A Nanobody on a Bacterial ATP-Binding Protein: Side Chains at the Interface

The target is an ATP-binding protein from *Bifidobacterium bifidum*; the chain shown may be one domain of it. The binder is a nanobody, a single antibody domain that makes most of its contacts through three loops. Residues are numbered sequentially along each chain shown. None of these molecules has been made or tested: the structures and the binding effects alike are computed.

Target: MRRLCDALREELAGKGFHGGFALHDNGLMEDIDPDHMTLLGELLNEIAHNIIRHCPAGCEFDCSVMLHDDVAEVTQYNSVTHPADKSETAVSTRMGLGLCRDRLLHIGGMLRTEVEDGTWMLYARVPLTHQT

Starting nanobody: EVQLVESGGGLVQPGGSLRLSCAASGRTFGIIIYGWFRQAPGKGRELVASIVVRMGILYYPDSVEGRFTISRDNAKRMVYLQMNSLRAEDTAVYYCAALAIVRFGGHTLYWGQGTQVTVSS

This is the structural model for those sequences.
């Protein structure tokens, strides 16, 4: 997981996006489900892809992954472009994240997104153990 | 920088209640999540509650859901943990934590010094 976060940060920086993509590991249990960890990785890839596709050039972003016990909590913020572009950005982001949201709900997680005062906000909770 | 100071720990009988408080000071507007962790002797730290500041989303693990409640008073820069129906296994040092954006692209997880909660039969 740390290597993926570092690789995504480097990719975003190389494309001219300025921000944080940080992992905070506060201890995980030993019984981590590899399929749930893969879903976390796919979610992080989709977040980075959406920043590249939809943030204005040089936009500020922030993505944090907090690992604790048997769950990952993901928060992500970035500025959105012009309000007139809101529908295209929202539809494209919703379609890309919709599959992640459905898969998260199936395993007992969640994904929520909001736009407030020109700021995109994302929160996800990814269960990392089976039977959550 | 952010400073967190916990209070309200103590000794309580099983089935009892305690309310922990966390006073936040410094550059608190950059905080994106507050959390309560606990650590029993010889064990790792366990998250027992979190709140996403701007979205208001709450999280509790199954071990405390329905018994513990996190809340926030933004005007006073206070975070609370109400603990009800306490059990011996809830005995631990409880830590307030805050994940903050401290500068452009920088994140820091700040910790308080901890407060002891002892549930004794």
């Amino acid at each position: 997981m740390r290597r993926l976060c570092d690789a995504l940060r480097e990719e975003l920086a190389g494309k001219g996006f300025h921000g944080g993509f940080a992992l905070h590991d506060n201890g995980l249990m030993e019984d981590i489900d590899p399929d749930h960890m893969t879903l976390l990785g796919e979610l992080l890839n989709e977040i980075a892809h959406n920043i590249i596709r939809h943030c204005p050039a040089g936009c500020e972003f922030d993505c944090s992954v907090m690992l604790h016990d048997d769950v990952a909590e993901v928060t992500q913020y970035n500025s959105v472009t012009h309000p007139a572009d809101k529908s295209e950005t929202a539809v494209s982001t919703r379609m890309g994240l919709g599959l992640c949201r459905d898969r998260l709900l199936h395993i007992g997680g969640m994904l929520r997104t909001e736009v407030e005062d020109g700021t995109w906000m994302l929160y996800a909770r990814v269960p990392l153990t089976h039977q959550t | 920088e952010v400073q967190l100071v916990e209070s309200g720990g103590g000794l309580v009988q099983p089935g009892g209640s305690l309310r922990l408080s966390c006073a936040a000071s410094g550059r608190t507007f950059g905080i994106i999540i507050y959390g309560w962790f606990r650590q029993a002797p010889g064990k790792g730290r366990e998250l027992v509650a979190s709140i996403v500041v701007r979205m208001g989303i709450l999280y509790y693990p199954d071990s405390v859901e329905g018994r513990f409640t996190i809340s926030r008073d933004n005007a006073k820069r206070m975070v609370y943990l109400q603990m009800n129906s306490l059990r011996a296994e809830d005995t631990a040092v409880y830590y307030c934590a805050a994940l903050a954006i401290v500068r452009f692209g920088g994140h820091t997880l700040y910790w308080g010094q901890g407060t002891q909660v002892t549930v004794s039969s």

The starting design sits on a largely stranded face of the target, where apolar side chains such as Met110, Met121 and Tyr123 lie among charged ones such as Glu73, Arg112 and Arg125. In its first loop, Ile32 rests on target Tyr77 and Ile33 on Thr75. The second loop contributes most: Ser50 hydrogen-bonds to Glu73, Met55 and Ile57 cover the apolar patch around Tyr123, the backbone of Leu58 hydrogen-bonds to Arg125, and Tyr59 lies against His68, Val71 and Arg125. In the third loop, Leu99 meets His24, Ile101 and His107 meet Asp62, and Phe104 reaches His18 and Glu60. From the framework, Leu47 packs against His68, while Glu46 lies near Asp69, a like charge.

Each design below changes one or two binder residues in the reference, meaning the best design so far. A change is carried forward only if the design becomes the new reference.

1. The first design combines Ile33 to Val with Ile57 to Leu. In the reference, Ile33 sits in the first loop against target Thr75, and Ile57 sits in the second loop against Met110, Arg112 and Tyr123. Binding to the target after these two changes is predicted to be greatly reduced, so the reference stands. The modelled complex is too uncertain for its new contacts to be read. Both changes keep an apolar side chain and alter only its size or branching, so a close fit may matter here, though the pair does not show at which position.

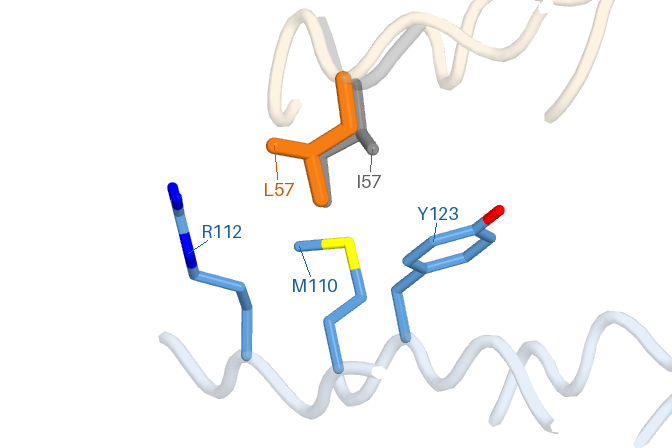
Binder Ile57 to Leu beside target residues Met110, Arg112 and Tyr123, with the old side chain in gray, the new one in orange and the target in blue. Throughout, dashed lines are the polar contacts of just the one model drawn; the text goes by what most predictions agree on, which may be fewer bonds.

2. The next design carries Met55 to Trp and Leu99 to Gln. Met55 covers target Arg112, Glu114, Met121 and Tyr123 from the second loop; Leu99, in the third, packs against His24. Computationally, the binder with both changes binds far less favorably than the reference, which is kept. Trp55 holds all of Met55's contacts, adds Leu122 and hydrogen-bonds to Glu114, while Gln99 hydrogen-bonds to Ser64 and touches Met66. The losses lie elsewhere: Ser50 gives up its bond to Glu73, and the Leu58 backbone its bond to Arg125. New local contacts apparently do not make up for these, but which change disturbs them is unresolved.

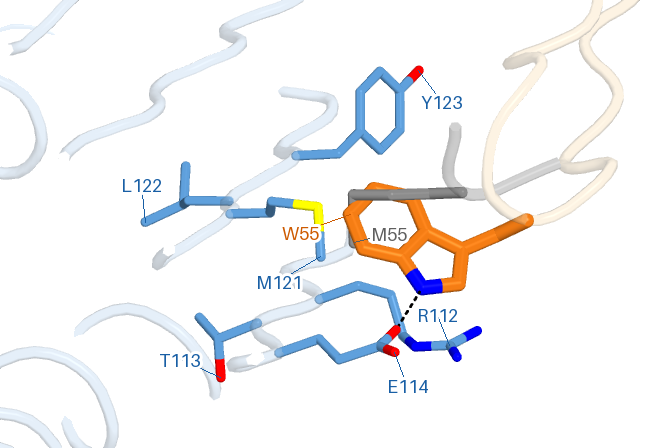
Binder Met55 to Trp beside target residues Arg112, Thr113, Glu114, Met121, Leu122 and Tyr123.

3. Here Tyr59 becomes Leu and Gly105 becomes Asp. Tyr59, at the end of the second loop, packs on target His68, Val71 and Arg125; Gly105, in the third, only grazes Gly19 and Gly20. Binding to the target is what is examined for this variant, and the predicted result is a large loss relative to the reference, which stays. No dependable arrangement emerges from the model, so the new contacts are unknown. Leu lacks the aromatic ring that Tyr lays against His68 and Arg125, which may contribute, but the added charge at 105 cannot be ruled out.

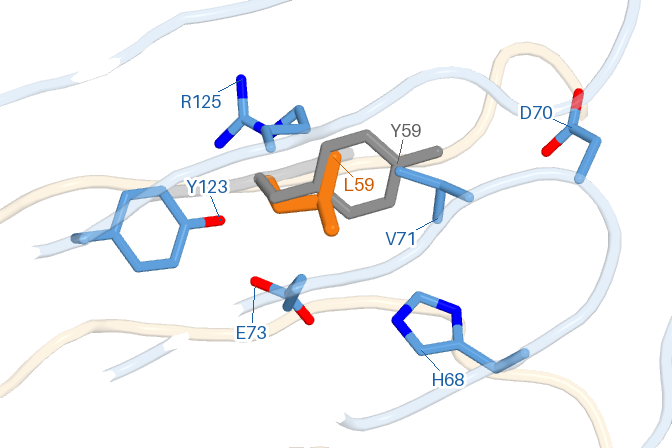
Binder Tyr59 to Leu beside target residues His68, Asp70, Val71, Glu73, Tyr123 and Arg125.

4. A single change follows, Met55 to Asp. The Met side chain lies over target Arg112, Glu114, Met121 and Tyr123. Binding verdict for Met55 to Asp in the binder: much worsened, by prediction, and the reference is unchanged. The model does not settle on a pose. Since this change stands alone, the loss belongs to it. A likely reason is that Asp is short and charged, unsuited to covering Met121 and Tyr123, and it brings a negative charge near Glu114.

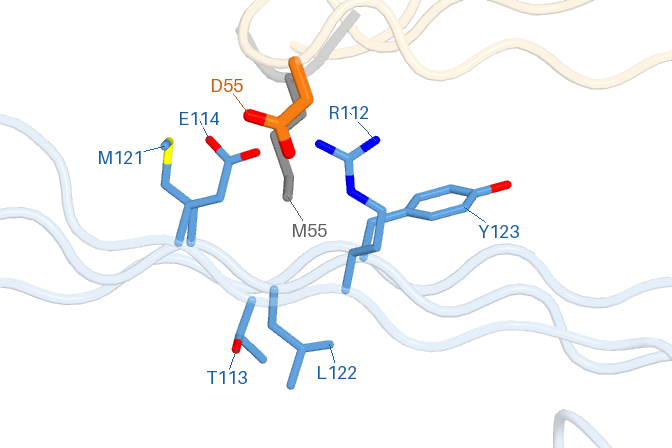
Binder Met55 to Asp, the variant laid onto the earlier design's pose, beside target residues Arg112, Thr113, Glu114, Met121, Leu122 and Tyr123.

5. Two third-loop residues change together: Gly105 to Leu and Leu109 to Ile. Gly105 lightly touches target Gly19 and Gly20, and Leu109 does much the same with His24 and Asn26. Binding to the target after these changes is, tentatively, predicted to be reduced, and the reference holds. Leu105 finds no lasting partner on the target, whereas Ile109 now packs on His24. The contacts do not explain the loss, and the two changes cannot be separated.

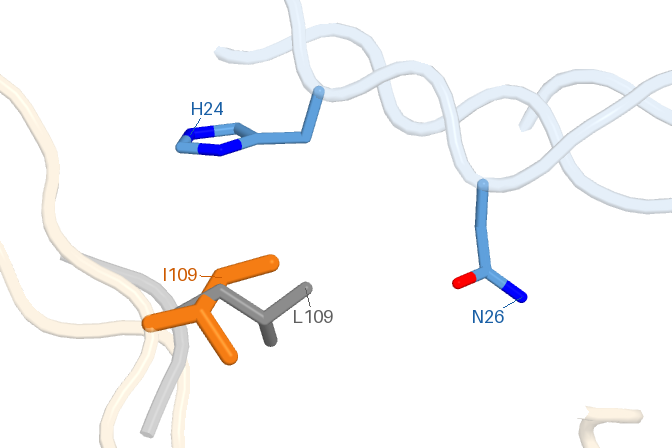
Binder Leu109 to Ile beside target residues His24 and Asn26.

6. This design pairs Ile32 to Ser with Met55 to Asn. Ile32 packs on target Tyr77 from the first loop, while Met55 again covers Arg112, Glu114, Met121 and Tyr123. Computationally, the binder carrying both changes compares very unfavorably with the reference, which remains in place. The predicted complex is too ill-defined to show what Ser32 and Asn55 touch. Both changes put a small polar group where an apolar one had been packing, a plausible cause, though their shares are unknown.

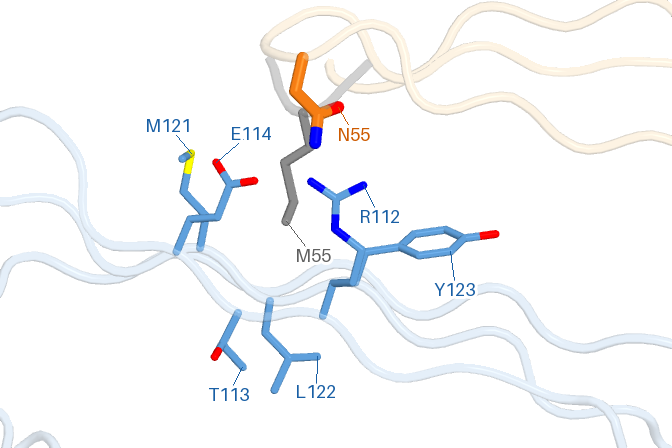
Binder Met55 to Asn, the variant laid onto the earlier design's pose, beside target residues Arg112, Thr113, Glu114, Met121, Leu122 and Tyr123.

7. Ile33 to Gln is joined by Gly106 to Tyr. Ile33 packs on target Thr75; Gly106, in the third loop, has no lasting contact. Binding to the target is again the question, and the predicted result is a gain over the reference. This design becomes the new reference, with Gln33 and Tyr106 carried forward. Gln33 hydrogen-bonds to Glu73, Tyr106 has no steady partner yet, and Leu99 adds a contact with Met66. A polar, uncharged side chain plausibly suits the acidic Glu73 better than Ile does, but Tyr106 may share in the gain.

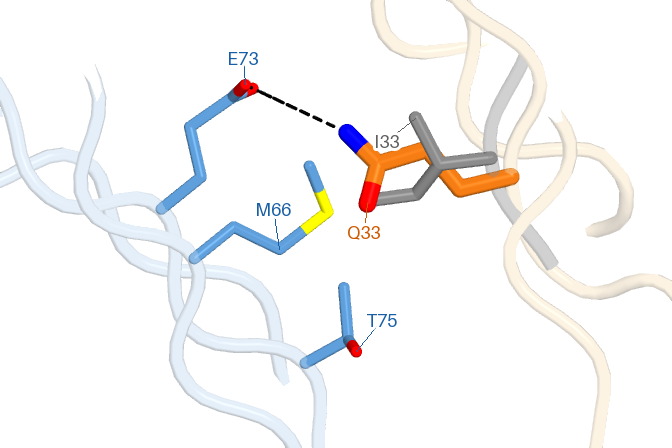
Binder Ile33 to Gln beside target residues Met66, Glu73 and Thr75.

8. In the third loop, Phe104 becomes Gly and Thr108 becomes Glu. Phe104 now packs only on target Glu60, and Thr108 makes slight contact with His24. Binding verdict for the two changes in the binder: improved, by prediction. Gly104 and Glu108 are carried forward in the new reference. Gly104 comes just within reach of Arg9, and Glu108 touches His24 as lightly as Thr did. Elsewhere, Val52 gains Thr75, and Glu46 no longer sits close to the like-charged Asp69. That relief may help, but the contacts made by the two new residues do not account for the gain.

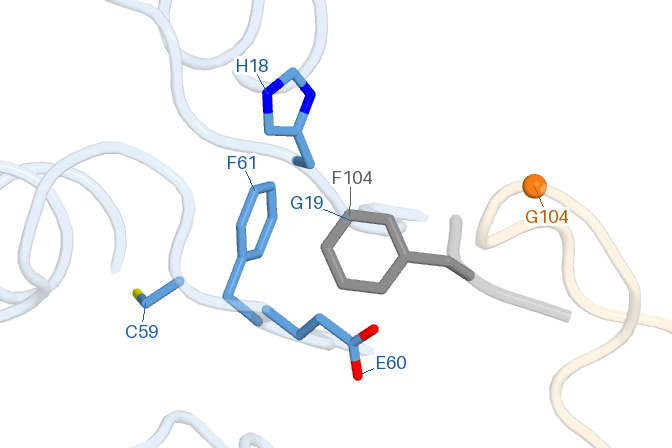
Binder Phe104 to Gly beside target residues His18, Gly19, Cys59, Glu60 and Phe61.

9. His107 to Thr is made alone. His107 packs on target Ala22, His24, Asp62 and Ser64 and hydrogen-bonds to the last two. Binding to the target after His107 to Thr is, tentatively, predicted to be improved, and Thr107 enters the reference. The Thr side chain hydrogen-bonds to His24 and Ser64, and its backbone also bonds to His24. Elsewhere, Arg54 gains a hydrogen bond to the backbone of Glu116, and the Gly104 backbone pairs with that of Gly20. A compact side chain that still carries a hydroxyl appears to suit this polar spot.

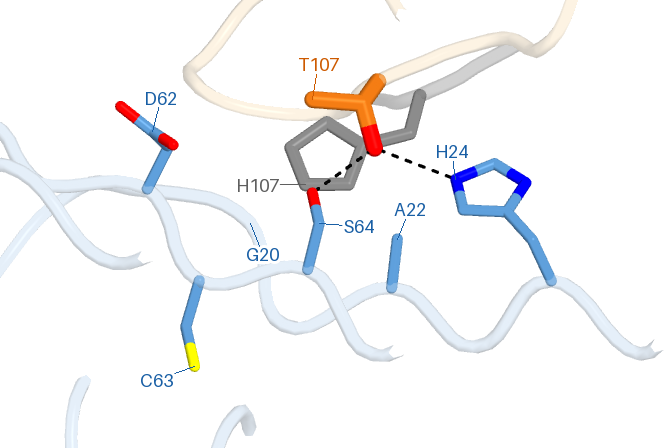
Binder His107 to Thr beside target residues Gly20, Ala22, His24, Asp62, Cys63 and Ser64.

10. Tyr59 to Ser comes with Gly105 to Asn. Tyr59 packs on target His68 and Arg125, and Gly105 brushes Gly19, Gly20, Phe61 and Asp62. Computationally, the binder with these changes binds far less favorably than the reference, which is retained. Ser59 hydrogen-bonds to Arg125 but no longer packs there or on His68. Asn105 packs on Gly19 and forms a backbone pairing with Gly20. The bonds from Ser50 to Glu73 and from the Leu58 backbone to Arg125 are gone. Losing the broad Tyr ring is a reasonable suspect, though this pair alone cannot prove it.

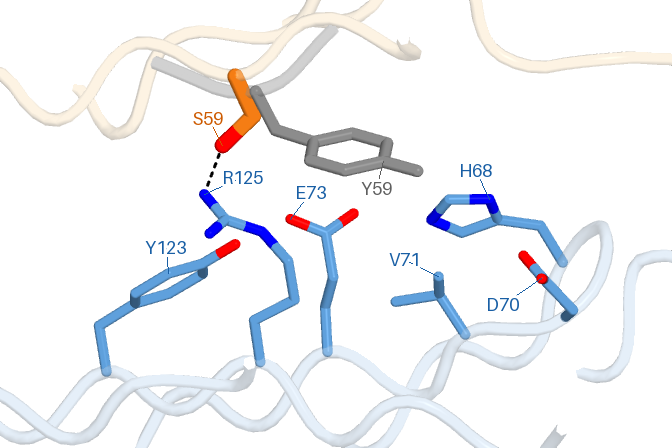
Binder Tyr59 to Ser beside target residues His68, Asp70, Val71, Glu73, Tyr123 and Arg125.

11. Two second-loop residues change, Ser50 to Leu and Arg54 to Gly. Ser50 hydrogen-bonds to target Glu73. Arg54 forms a salt bridge with Glu116, hydrogen-bonds to that residue's backbone, and packs on Thr119 and Met121. For this variant, the predicted binding result is a large loss relative to the reference, which stays. The model gives no reliable view of the altered interface. Neither Leu nor Gly has a side chain able to replace the polar contacts, a likely reason, but the two losses are not separated.

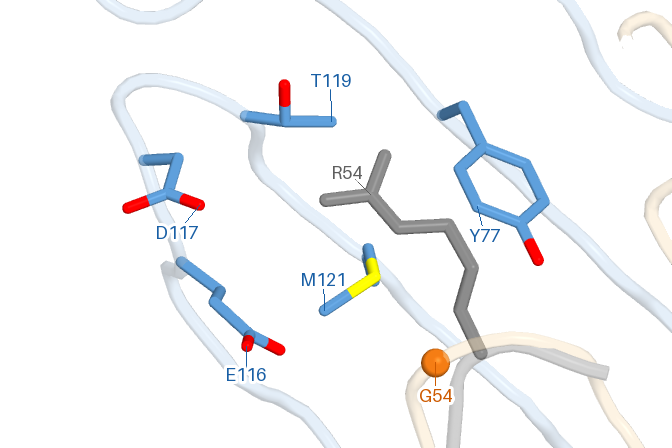
Binder Arg54 to Gly beside target residues Tyr77, Glu116, Asp117, Thr119 and Met121.

12. Leu58 to Tyr is combined with Leu99 to Ile. Leu58 hydrogen-bonds to target Arg125 through its backbone, and Leu99 packs on His24. Binding verdict for both changes in the binder: about steady, by prediction, so neither is carried forward. Tyr58 keeps the backbone bond, and Ile99 holds His24 while adding Met66. Small gains and losses elsewhere include a lost contact between Thr107 and Ser64. The result fits a backbone contact that depends little on the side chain at 58, and one apolar group standing in for another at 99.

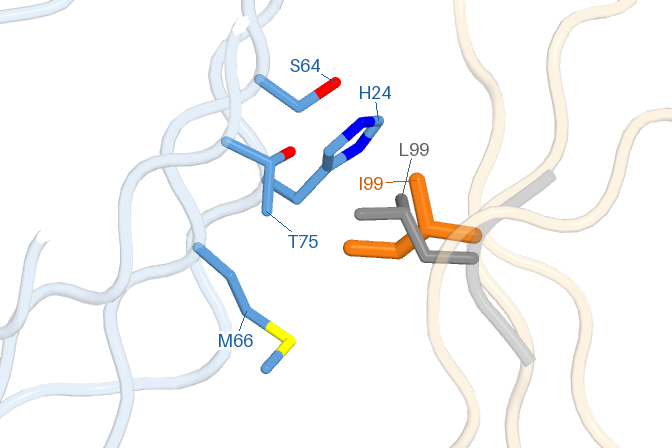
Binder Leu99 to Ile beside target residues His24, Ser64, Met66 and Thr75.

13. Leu58 to Tyr appears again, now with Leu109 to Glu. The Leu58 backbone bonds to target Arg125, and Leu109 packs on Met66. Binding to the target after these changes is, tentatively, predicted to be roughly unchanged, and the reference is kept. Tyr58 again preserves the backbone bond. Glu109 leaves Met66, packs on His24 and hydrogen-bonds to Asn26. The polar contacts may offset the lost apolar one.

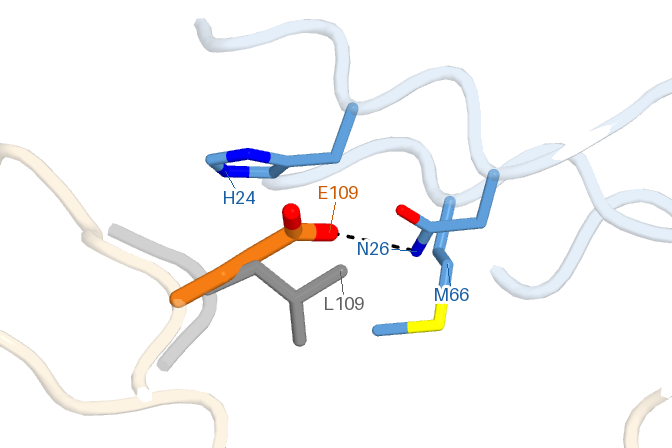
Binder Leu109 to Glu beside target residues His24, Asn26 and Met66.

14. Gly105 and Thr107 both become Val. Gly105 lightly touches target Gly19, Gly20, Phe61 and Asp62; Thr107 hydrogen-bonds to His24 and Ser64 through its side chain and to His24 through its backbone. Computationally, the binder carrying both changes compares very unfavorably with the reference, which stands. Val107 keeps the backbone bond and packs on Asp62 and Ser64, but has no hydroxyl to make the side-chain bonds. Val105 packs on Gly19 and pairs with the Gly20 backbone, while Tyr106 loses its contact with Gly20 and Leu109 its contact with Met66. The missing hydroxyl is a plausible part of the loss, but Val105 may matter too.

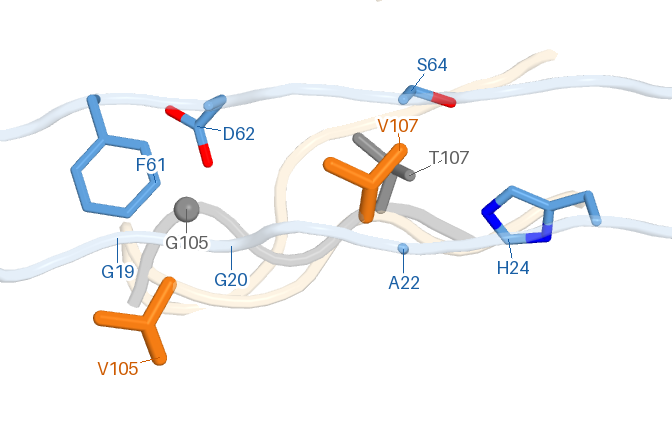
Binder Thr107 to Val and Gly105 to Val beside target residues Gly19, Gly20, Ala22, His24, Phe61, Asp62 and Ser64.

15. Ser50 to Trp is tried alone. Ser50 is the small second-loop residue that hydrogen-bonds to target Glu73. Binding to the target is what is examined, and the predicted result is a large loss relative to the reference, which is unchanged. The new contacts cannot be read with any confidence. With no second change to share the blame, the loss belongs to Trp50, perhaps because a large, mostly apolar ring system is a poor substitute for a small hydroxyl beside an acid.

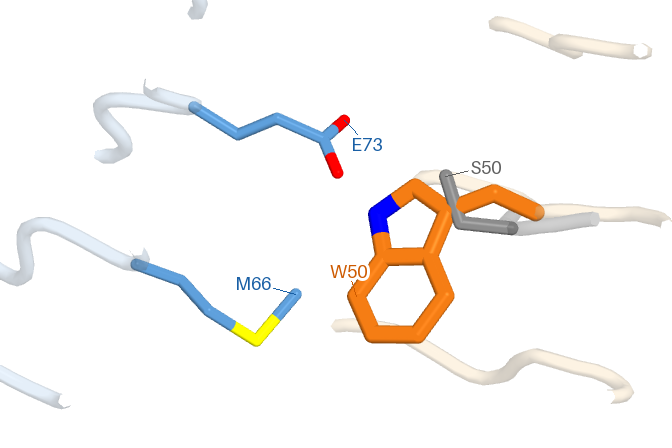
Binder Ser50 to Trp beside target residues Met66 and Glu73.

16. Gly105 to Asn returns, this time alone. Gly105 only skims target Gly19, Gly20, Phe61 and Asp62. Binding verdict for Gly105 to Asn in the binder: about steady, by prediction, and the reference keeps its Gly. Asn105 packs on Gly19, hydrogen-bonds to Glu60 and pairs with the Gly20 backbone, while Gly104 loses its own pairing with Gly20. One pairing seems to replace the other. As Asn105 is nearly neutral by itself, the heavy loss in design 10 points mainly to Tyr59 to Ser.

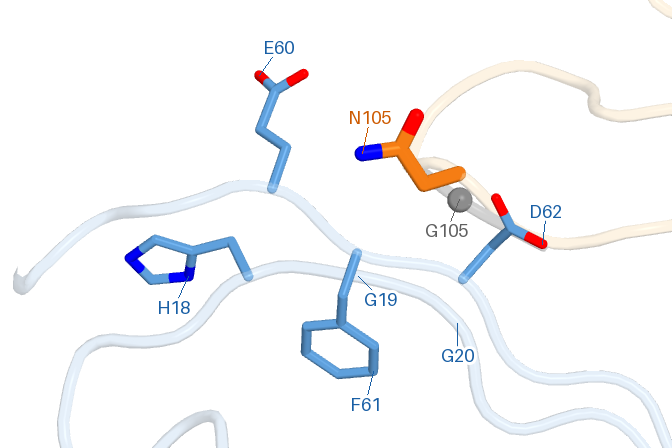
Binder Gly105 to Asn beside target residues His18, Gly19, Gly20, Glu60, Phe61 and Asp62.

17. Ser50 to Gly is joined by Arg54 to Ala. Ser50 bonds to target Glu73, and Arg54 bridges to Glu116 while packing on Thr119 and Met121. Binding to the target after these changes is, tentatively, predicted to be greatly reduced, and the reference remains. Gly50 has no steady contact, and Ala54 does little more than graze Met121. The Leu58 backbone bond to Arg125 and the packing of Tyr59 on His68 also disappear. Removing a hydroxyl and a positive charge that both face acidic residues probably weakens the interface, in unknown proportions.

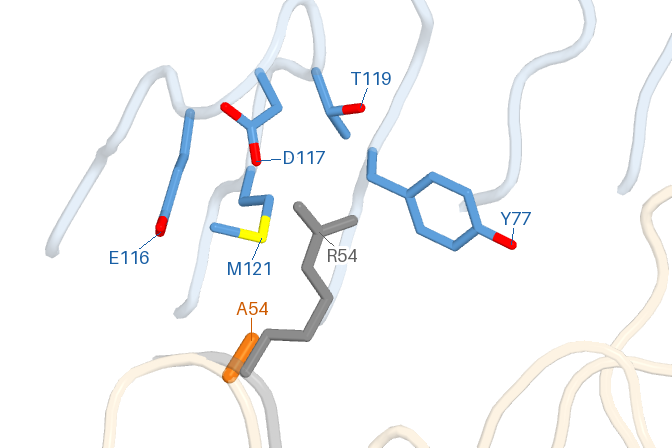
Binder Arg54 to Ala beside target residues Tyr77, Glu116, Asp117, Thr119 and Met121.

18. Gln33 to Ile and Thr107 to His put the starting residues back at two positions. Gln33 hydrogen-bonds to target Glu73, and Thr107 bonds to His24 and Ser64. Computationally, the binder carrying both changes binds less favorably than the reference, which is kept. Ile33 packs on Met66 and Thr75, and His107 packs on Ala22, His24, Asp62 and Ser64 with a hydrogen bond to Asp62. Arg54 loses both its salt bridge and its hydrogen bond to Glu116. More packing evidently does not make up for the lost polar contacts, though the pair does not apportion the loss.

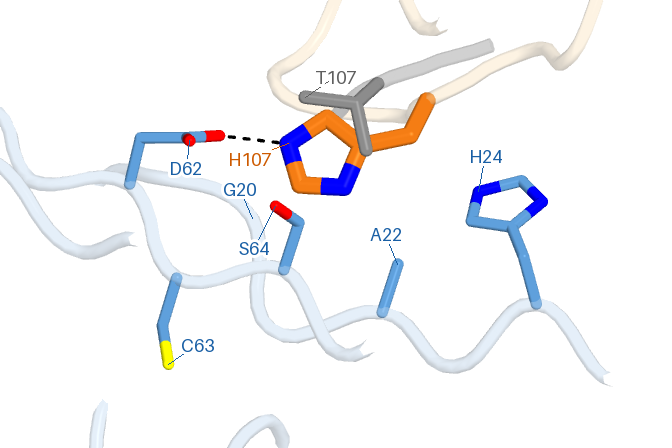
Binder Thr107 to His beside target residues Gly20, Ala22, His24, Asp62, Cys63 and Ser64.

The overall best is therefore the design reached with His107 to Thr. It differs from the start by Gln33, Gly104, Tyr106, Thr107 and Glu108, and is predicted to bind far better than the start.

Final nanobody: EVQLVESGGGLVQPGGSLRLSCAASGRTFGIIQYGWFRQAPGKGRELVASIVVRMGILYYPDSVEGRFTISRDNAKRMVYLQMNSLRAEDTAVYYCAALAIVRGGYTELYWGQGTQVTVSS

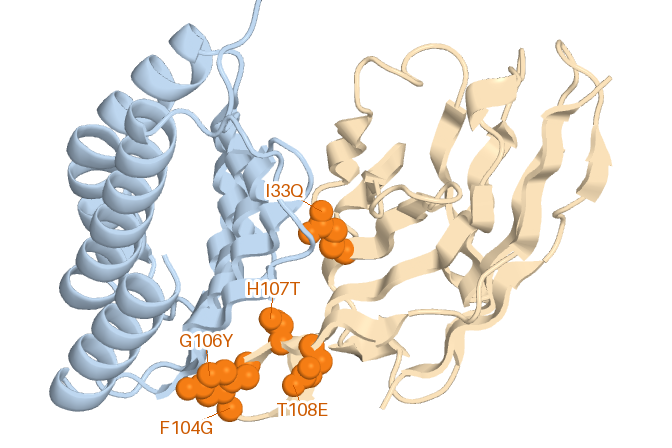
The whole final complex, with the target in pale blue, the binder in pale orange and the side chains that differ from the start as orange spheres.

What this target wants, as far as the predictions go, is an apolar core framed by well-placed polar groups. The second loop carries much of the interface. At 55 the predictions favor Met over target Met121 and Tyr123; Asp alone is costly, and Asn and Trp fail in pairs. At 50 they favor Ser facing Glu73: Trp alone is costly, and Leu and Gly fare no better in pairs. Arg at 54 suits Glu116, though its replacements were tried only alongside changes at 50. Tyr at 59 should keep its ring against His68 and Arg125; Ser and Leu both accompany large losses. Ile at 57 and Ile at 32 look worth keeping, on thinner evidence from pairs.

In the first loop, Gln at 33 is favored for its bond to Glu73, with some doubt because its partners changed too. In the third, Thr at 107 is the clearest gain, a small side chain with a hydroxyl for His24 and Ser64; Val there comes with a large loss in a pair. Tyr106 ends up packing on Arg9 and Gly20 and hydrogen-bonding to Arg9, but its own worth, like that of Gly104 and Glu108, is not isolated.

Some positions are more forgiving. Position 58 binds through its backbone and accepts Tyr, 105 accepts Asn, 99 accepts Ile, and 109 accepts Glu, all at about even predicted binding. The predictions advise against placing an acid at 55, trading the Ser at 50 for bulk, or giving up the polar contacts to Glu73 and Glu116 for extra packing.